# Reading a nanobody's interface with ribosomal protein bS16

The surface this nanobody covers combines loops, exposed strand residues and a helix, mixing nonpolar side chains with charged ones. It belongs to small ribosomal subunit protein bS16 from Candidatus Tagabacteria, and the sequence may be one domain of that protein.

Target: MLKIRLQRVGRSKDPSFRLILTDSRKPPRSGKRLELLGSYDARRGSPQFKTERIKHWLSKGAQTSETANNLLVDAKIIEGKKKKVR

Starting nanobody: QVQLQESGGGLVQTGGSLRLSCKASGRTSGIHQIAWSRQAPGKQREFVASIKSSDGRTYYSGSVKGRFTVSRDNAKETVYLQMNDLKPEDSAVYYCAAHEIRDSGDSFGIRIYWGRGTQVTVSS

Here is the predicted structure of the unmutated complex.
Amino acid sequence: MLKIRLQRVGRSKDPSFRLILTDSRKPPRSGKRLELLGSYDARRGSPQFKTERIKHWLSKGAQTSETANNLLVDAKIIEGKKKKVR
Amino acid sequence: QVQLQESGGGLVQTGGSLRLSCKASGRTSGIHQIAWSRQAPGKQREFVASIKSSDGRTYYSGSVKGRFTVSRDNAKETVYLQMNDLKPEDSAVYYCAAHEIRDSGDSFGIRIYWGRGTQVTVSS
Repeated sequence: MLKIRLQRVGRSKDPSFRLILTDSRKPPRSGKRLELLGSYDARRGSPQFKTERIKHWLSKGAQTSETANNLLVDAKIIEGKKKKVR
Repeated sequence: QVQLQESGGGLVQTGGSLRLSCKASGRTSGIHQIAWSRQAPGKQREFVASIKSSDGRTYYSGSVKGRFTVSRDNAKETVYLQMNDLKPEDSAVYYCAAHEIRDSGDSFGIRIYWGRGTQVTVSS
């Protein structure tokens, strides 16, 4: 199953995240992403998204994690309800 | 859980100044930074400036660097955006956002709380 999720990167004092496409059936070892779909840099304070690539994979049935769904809804890339995060 | 209220927007002439406020209420522990963004009609929301909760470090987009200053008053739980030398290109709805980063043993995520925005209009 293809999944769009956040991957933590960077230092703990300046945390950053990547939005990545993964295959949830593969082991979740680091460094094995299928595609980089965006980033969040704590220094900039807003995410950067590759909107056309994200929409492409959603149209192919990729699923989003709760956090990824909420960020994409906030950015108006997708419509939907925000999910409760943990 | 965190609520943000922007204020201070309005109409100003080119070259003028405005000071925006972003007052945070509710549960603010765990907020990593407050960031300002803006969105003009027909354009995507863009980063303007941010300030870190832990140490007050600031960051600015290239388009506002040198003209805008972000600052914080912890006693009032308010972040300010001082906007000087305003240009018509600065006209937009300005939003503040609080970024909560979860760092508990089993939480690995980020939550972004957005304010409702305040309109800034710069006339020529």

Nothing here is measured: the structures are predicted, and each outcome comes from comparing computed interface scores. Each step modifies the best design so far and is judged against it. Numbering is sequential along each chain rather than by an antibody scheme, and residues are the nanobody's unless marked as the target's.

## 1. What happens with Gln33 to Ser and Asp103 to Phe?

The design is predicted to bind far better, and both substitutions are kept. In CDR1, Ser33 gives up glutamine's hydrogen bonds to target Tyr40 and the Ala42 backbone. In CDR3, Asp103 had no steady contact, whereas Phe103 rests against target Arg8, Pro15 and Phe17. Covering that patch may outweigh the lost bonds, though neither substitution is tested alone.

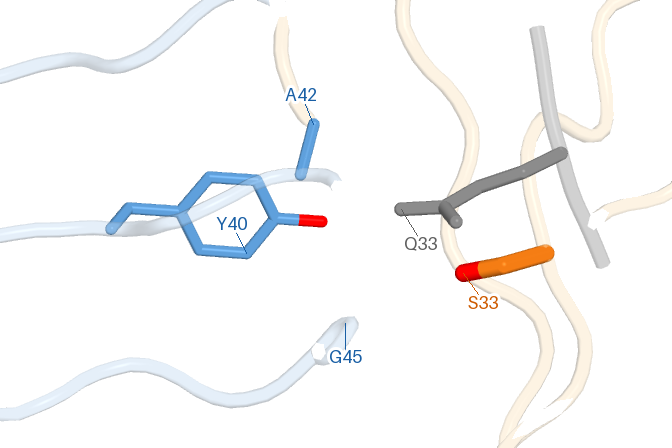
Gln33 to Ser near target Tyr40, Ala42 and Gly45, with the old side chain gray, the new one orange and target residues blue. Only one of the repeated predictions is pictured each time, with dashes for its possible hydrogen bonds; only those that persist from model to model count as bonds in the text.

## 2. What about His99 to Arg, Phe103 to Tyr and Arg111 to Asn?

This CDR3 trio is computed to be strongly unfavorable and is dropped. Previously, His99 hydrogen-bonded to target Tyr40 and the Gly45 backbone, Phe103 covered the target's Phe17 patch, and Arg111 formed a salt bridge with target Asp74. The variant cannot be placed reliably, so contacts cannot identify the cause.

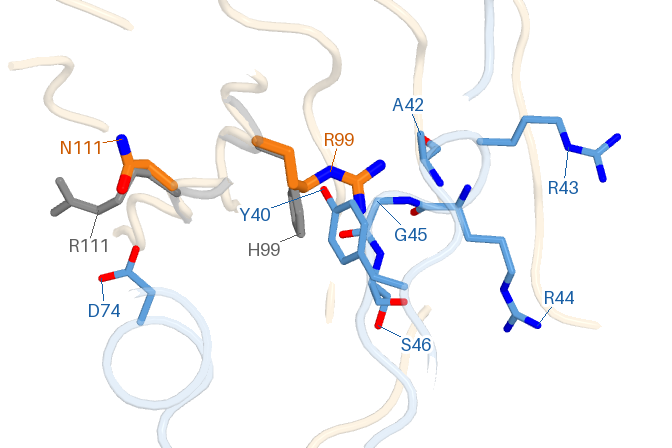
His99 to Arg and Arg111 to Asn, laid onto the earlier pose near target Tyr40, Gly45 and Asp74.

## 3. How do Ser107 to Met and Ile112 to Arg fare?

They are far inferior by the score and are discarded. Position 107 makes little contact either way. Ile112 lay against target Leu71, Asp74 and Ala75; arginine gains a salt bridge to that aspartate but leaves the two nonpolar residues. Charge seems a poor replacement for hydrophobic fit on this helix.

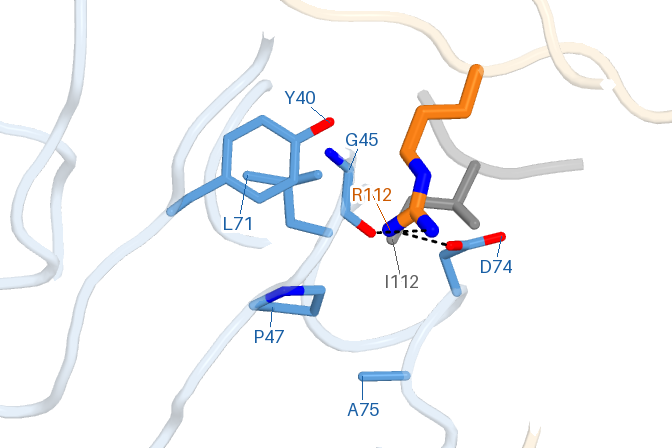
Ile112 to Arg near target Leu71, Asp74 and Ala75.

## 4. What follows from Ser50 to Asn, Ile101 to Leu and Asp106 to Ser?

Predicted binding is about the same, and none is adopted. Asn50 in CDR2 preserves serine's hydrogen bond to the target's Arg44 backbone. Leu101 trades target Phe17 and Ala42 for Pro15 and Tyr40, plausibly an even exchange. Position 106 has no steady partner before or after.

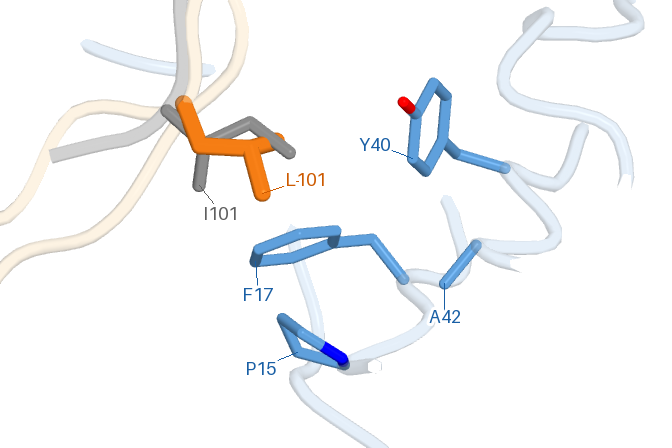
Ile101 to Leu among target Pro15, Phe17, Tyr40 and Ala42.

## 5. What do His32 to Asn, His99 to Phe and Ser107 to Gly do?

Together they are computed to be favorable and are carried forward. Phe99 gives up histidine's hydrogen bonds but lies along target Gly45, Ser46 and Pro47, a loop that may suit a flat, nonpolar ring. Asn32 leaves target Ala42 and only grazes Tyr40, while Gly107 has no steady contact. Ser33 gains a hydrogen bond to the target's Gly45 backbone.

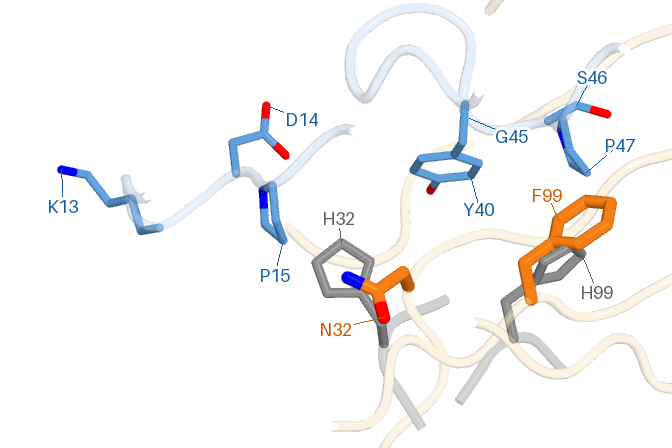
His99 to Phe and His32 to Asn near target Tyr40, Gly45, Ser46 and Pro47.

## 6. What comes of Phe99 to Leu and Ile101 to Tyr?

The variant is predicted to bind worse and is set aside. Tyr101 retains isoleucine's packing and adds hydrogen bonds to target Asp14 and the Pro15 backbone. Leu99, however, touches target Tyr40 instead of the Gly45–Pro47 stretch. Losing that coverage may cost more than the new bonds return.

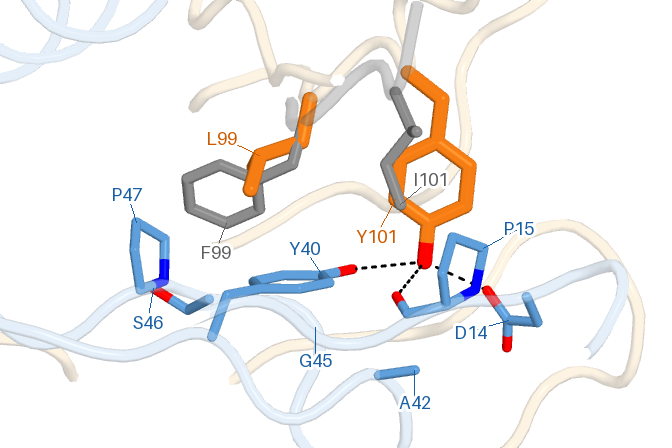
Phe99 to Leu and Ile101 to Tyr near target Asp14, Pro15, Tyr40 and Pro47.

## 7. How about Ser33 to Leu and Lys52 to Arg?

By the score, this pair is far inferior, so neither stays. Leu33 still touches target Gly45 but lacks the hydroxyl to bond with its backbone. In CDR2, Arg52 keeps lysine's salt bridge to target Asp14 but loses its hydrogen bond to the Ala42 backbone. Both larger side chains may fit poorly against this loop.

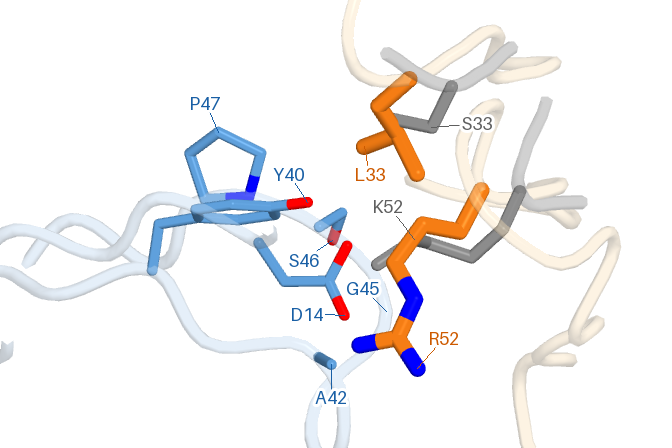
Ser33 to Leu and Lys52 to Arg near target Asp14, Ala42 and Gly45.

## 8. What results from Lys52 to Glu and Phe108 to Asp?

Predicted binding is much worse, and both are dropped. Glu52 replaces the salt bridge to target Asp14 with a nearby like charge. Phe108 in CDR3 touched target Gln7, Arg8 and Phe17; aspartate pairs with that arginine but puts a charge beside the aromatic ring. Either cost could outweigh the new bridge.

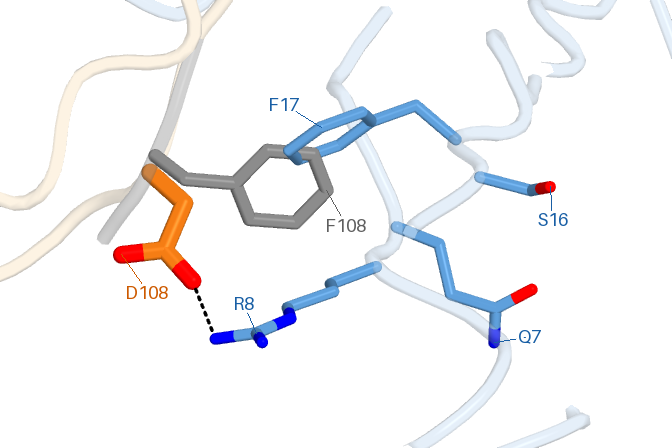
Phe108 to Asp near target Gln7, Arg8 and Phe17.

## 9. What happens with Ser104 to Gly and Phe108 to Met?

The result is superior by the score and becomes the best design so far. Flexible, nonpolar Met108 keeps target Arg8 and Phe17, exchanging Gln7 for Pro15. Position 104 shifts from brushing target Val85 and Arg86 to brushing Glu66 and Thr67, and Gly105 gains a backbone hydrogen bond to target Glu66. Glycine may help CDR3 settle against this helix.

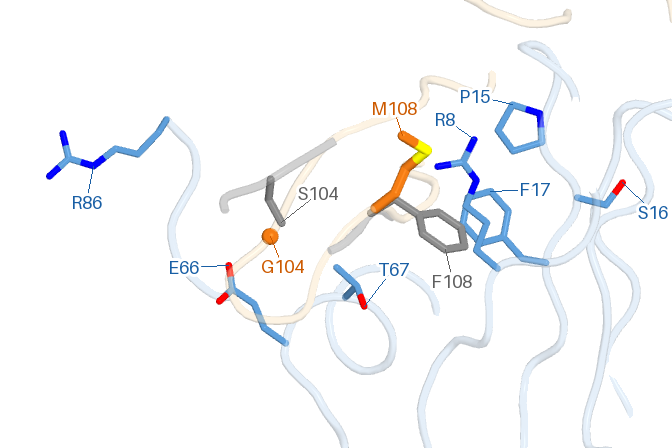
Ser104 to Gly and Phe108 to Met near target Arg8, Pro15, Phe17, Glu66 and Thr67.

## 10. What about Ser53 to Leu and Glu100 to Asp?

The pair is computed to be unfavorable and is not kept. Neither position, in CDR2 and CDR3 respectively, contacts the target steadily before or after, so local contacts offer no explanation. The pose shifts and Phe99 loses target Gly45 and Ser46, suggesting an indirect effect.

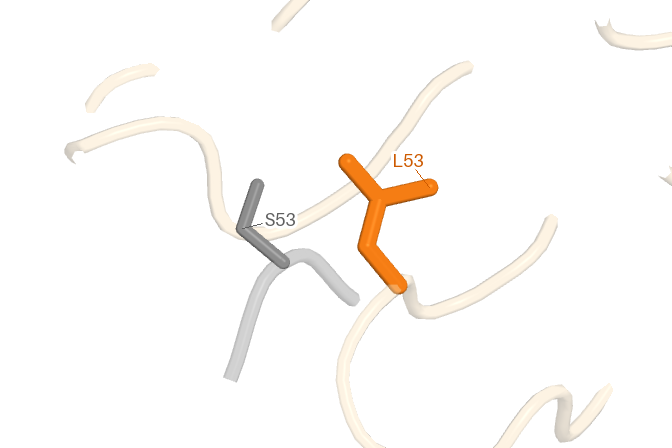
Ser53 to Leu, with no target residue close enough to draw.

## 11. How do Asp106 to Leu and Gly107 to Ala fare?

They are predicted to bind worse and are discarded. Asp106 now hydrogen-bonds to target Ser65 and Thr67 and to the Glu66 and Thr67 backbone, despite the glutamate's like charge. Leucine's side chain cannot do this, a likely cost. Gly107 only skimmed target Thr67, and both replacements merely graze target Arg8.

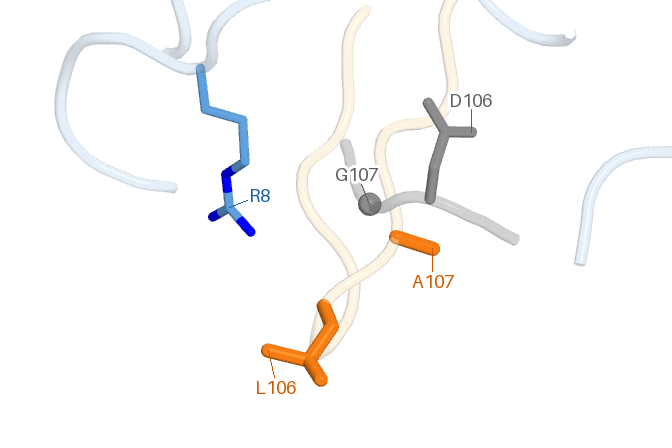
Asp106 to Leu and Gly107 to Ala near target Arg8, with the old binder laid onto the new pose.

## 12. What do Met108 to Phe and Arg111 to Tyr do?

This combination is inferior by the score, so the earlier design stands. Phe108 touches the same target residues as methionine. Tyr111 loses arginine's salt bridge to target Asp74 and its close packing on Asn70, Asp74 and Lys82. That loss may contribute, but the two substitutions cannot be separated.

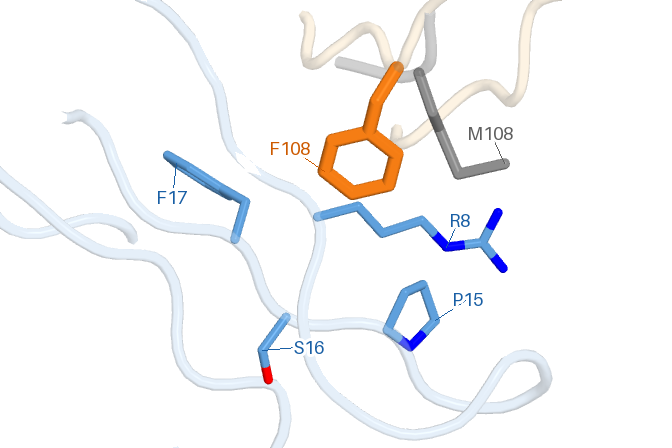
Met108 to Phe near target Arg8, Pro15 and Phe17.

## 13. What follows from Asp106 to Arg and Arg111 to Asn?

The computed effect is unfavorable, and neither is retained. Arg106 abandons the hydrogen bonds around target Ser65–Thr67 and scarcely reaches Arg86. Asn111 swaps the bridge to target Asp74 for a hydrogen bond to Lys82. The pose shifts, perhaps because both polar attachments change together.

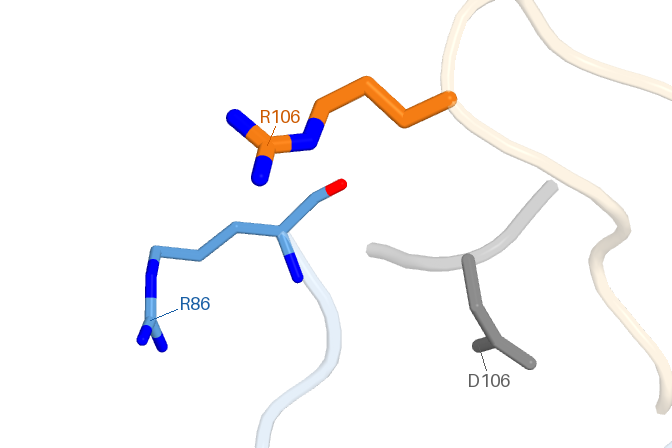
Asp106 to Arg near target Arg86, with the old binder laid onto the new pose.

## 14. What comes of Phe99 to Tyr and Ile112 to Val?

The design is predicted to bind far worse and is dropped. Tyr99, with its added hydroxyl, keeps target Ser46 and Pro47 but loses Tyr40 and Gly45. Shorter Val112 retains its backbone hydrogen bond to target Asp74 but no longer reaches Leu71 or Ala75. These sites appear sensitive to shape, though either could dominate.

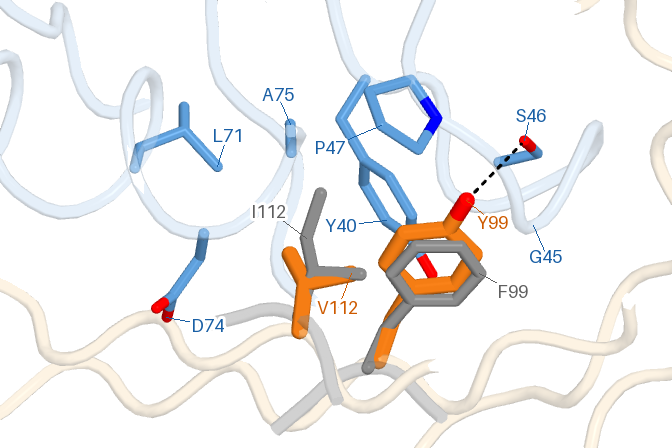
Phe99 to Tyr and Ile112 to Val near target Tyr40, Gly45, Leu71 and Ala75.

## 15. How about Asp55 to Arg, Ile110 to Val and Arg111 to Thr?

The score is essentially unchanged, and the best design so far stays. Position 55 in CDR2 has no steady contact either way. Val110 keeps target Phe17 and Leu71 but loses Tyr40, which Ile101 picks up. Thr111 gives up the salt bridge to target Asp74, suggesting that this bridge is dispensable, at least in this combination.

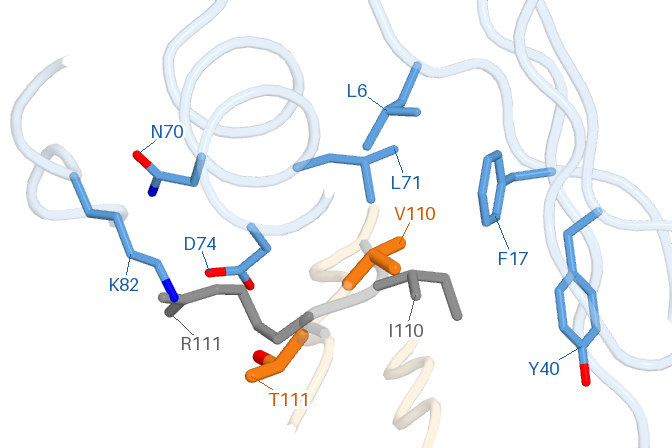
Ile110 to Val and Arg111 to Thr near target Phe17, Tyr40, Leu71 and Asp74.

## 16. What results from Asn32 to Ser, Asp106 to Thr and Gly107 to Tyr?

Predicted binding is worse, and all three are set aside. Ser32 loses the hydrogen bond that Asn32 now makes to target Tyr40. Neither Thr106 nor Tyr107 finds a steady partner. Losing aspartate's bonds around target Ser65–Thr67 is again a plausible cause.

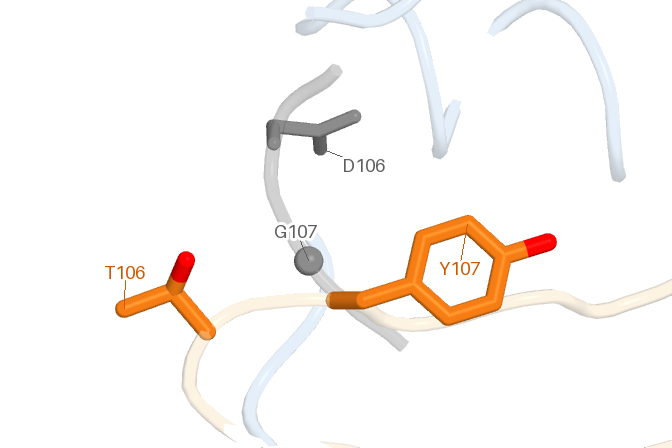
Asp106 to Thr and Gly107 to Tyr, with the old binder laid onto the new pose and no target residue close enough to draw.

## What the target wants from a binder

The best design overall combines steps 1, 5 and 9. It has a confidently modelled interface and is predicted to bind far better than the start.

Final nanobody: QVQLQESGGGLVQTGGSLRLSCKASGRTSGINSIAWSRQAPGKQREFVASIKSSDGRTYYSGSVKGRFTVSRDNAKETVYLQMNDLKPEDSAVYYCAAFEIRFGGDGMGIRIYWGRGTQVTVSS

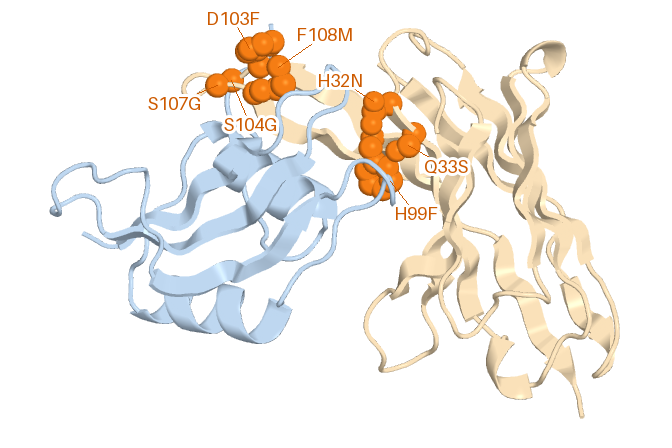
The whole final complex, with the target pale blue, the binder pale orange and side chains that differ from the start as orange spheres.

The predictions favor well-fitted nonpolar side chains in CDR3: Phe99 along target Tyr40 and Gly45–Pro47, Ile112 against target Leu71 and Ala75, and Met108, Ile101 and Ile110 around target Phe17. Phe103 arrives with the large early gain but has no steady contact in the final model.

They also favor polar groups that reach the target's backbone: small Ser33 at target Gly45, Lys52 bridging target Asp14 and Ala42, and Asp106 at target Ser65–Thr67. Asp106 seems to matter only in the later designs, which have glycines at 104 and 107. Asn32 adds a hydrogen bond to target Tyr40, while positions 50, 55, 110 and 111 tolerate some change.

Because substitutions come in groups, individual preferences remain inferences. The predictions argue against charge at 99, 108 or 112, leucine or tyrosine at 99, shortening Ile112, leucine at 33, and replacing Lys52 or an engaged Asp106.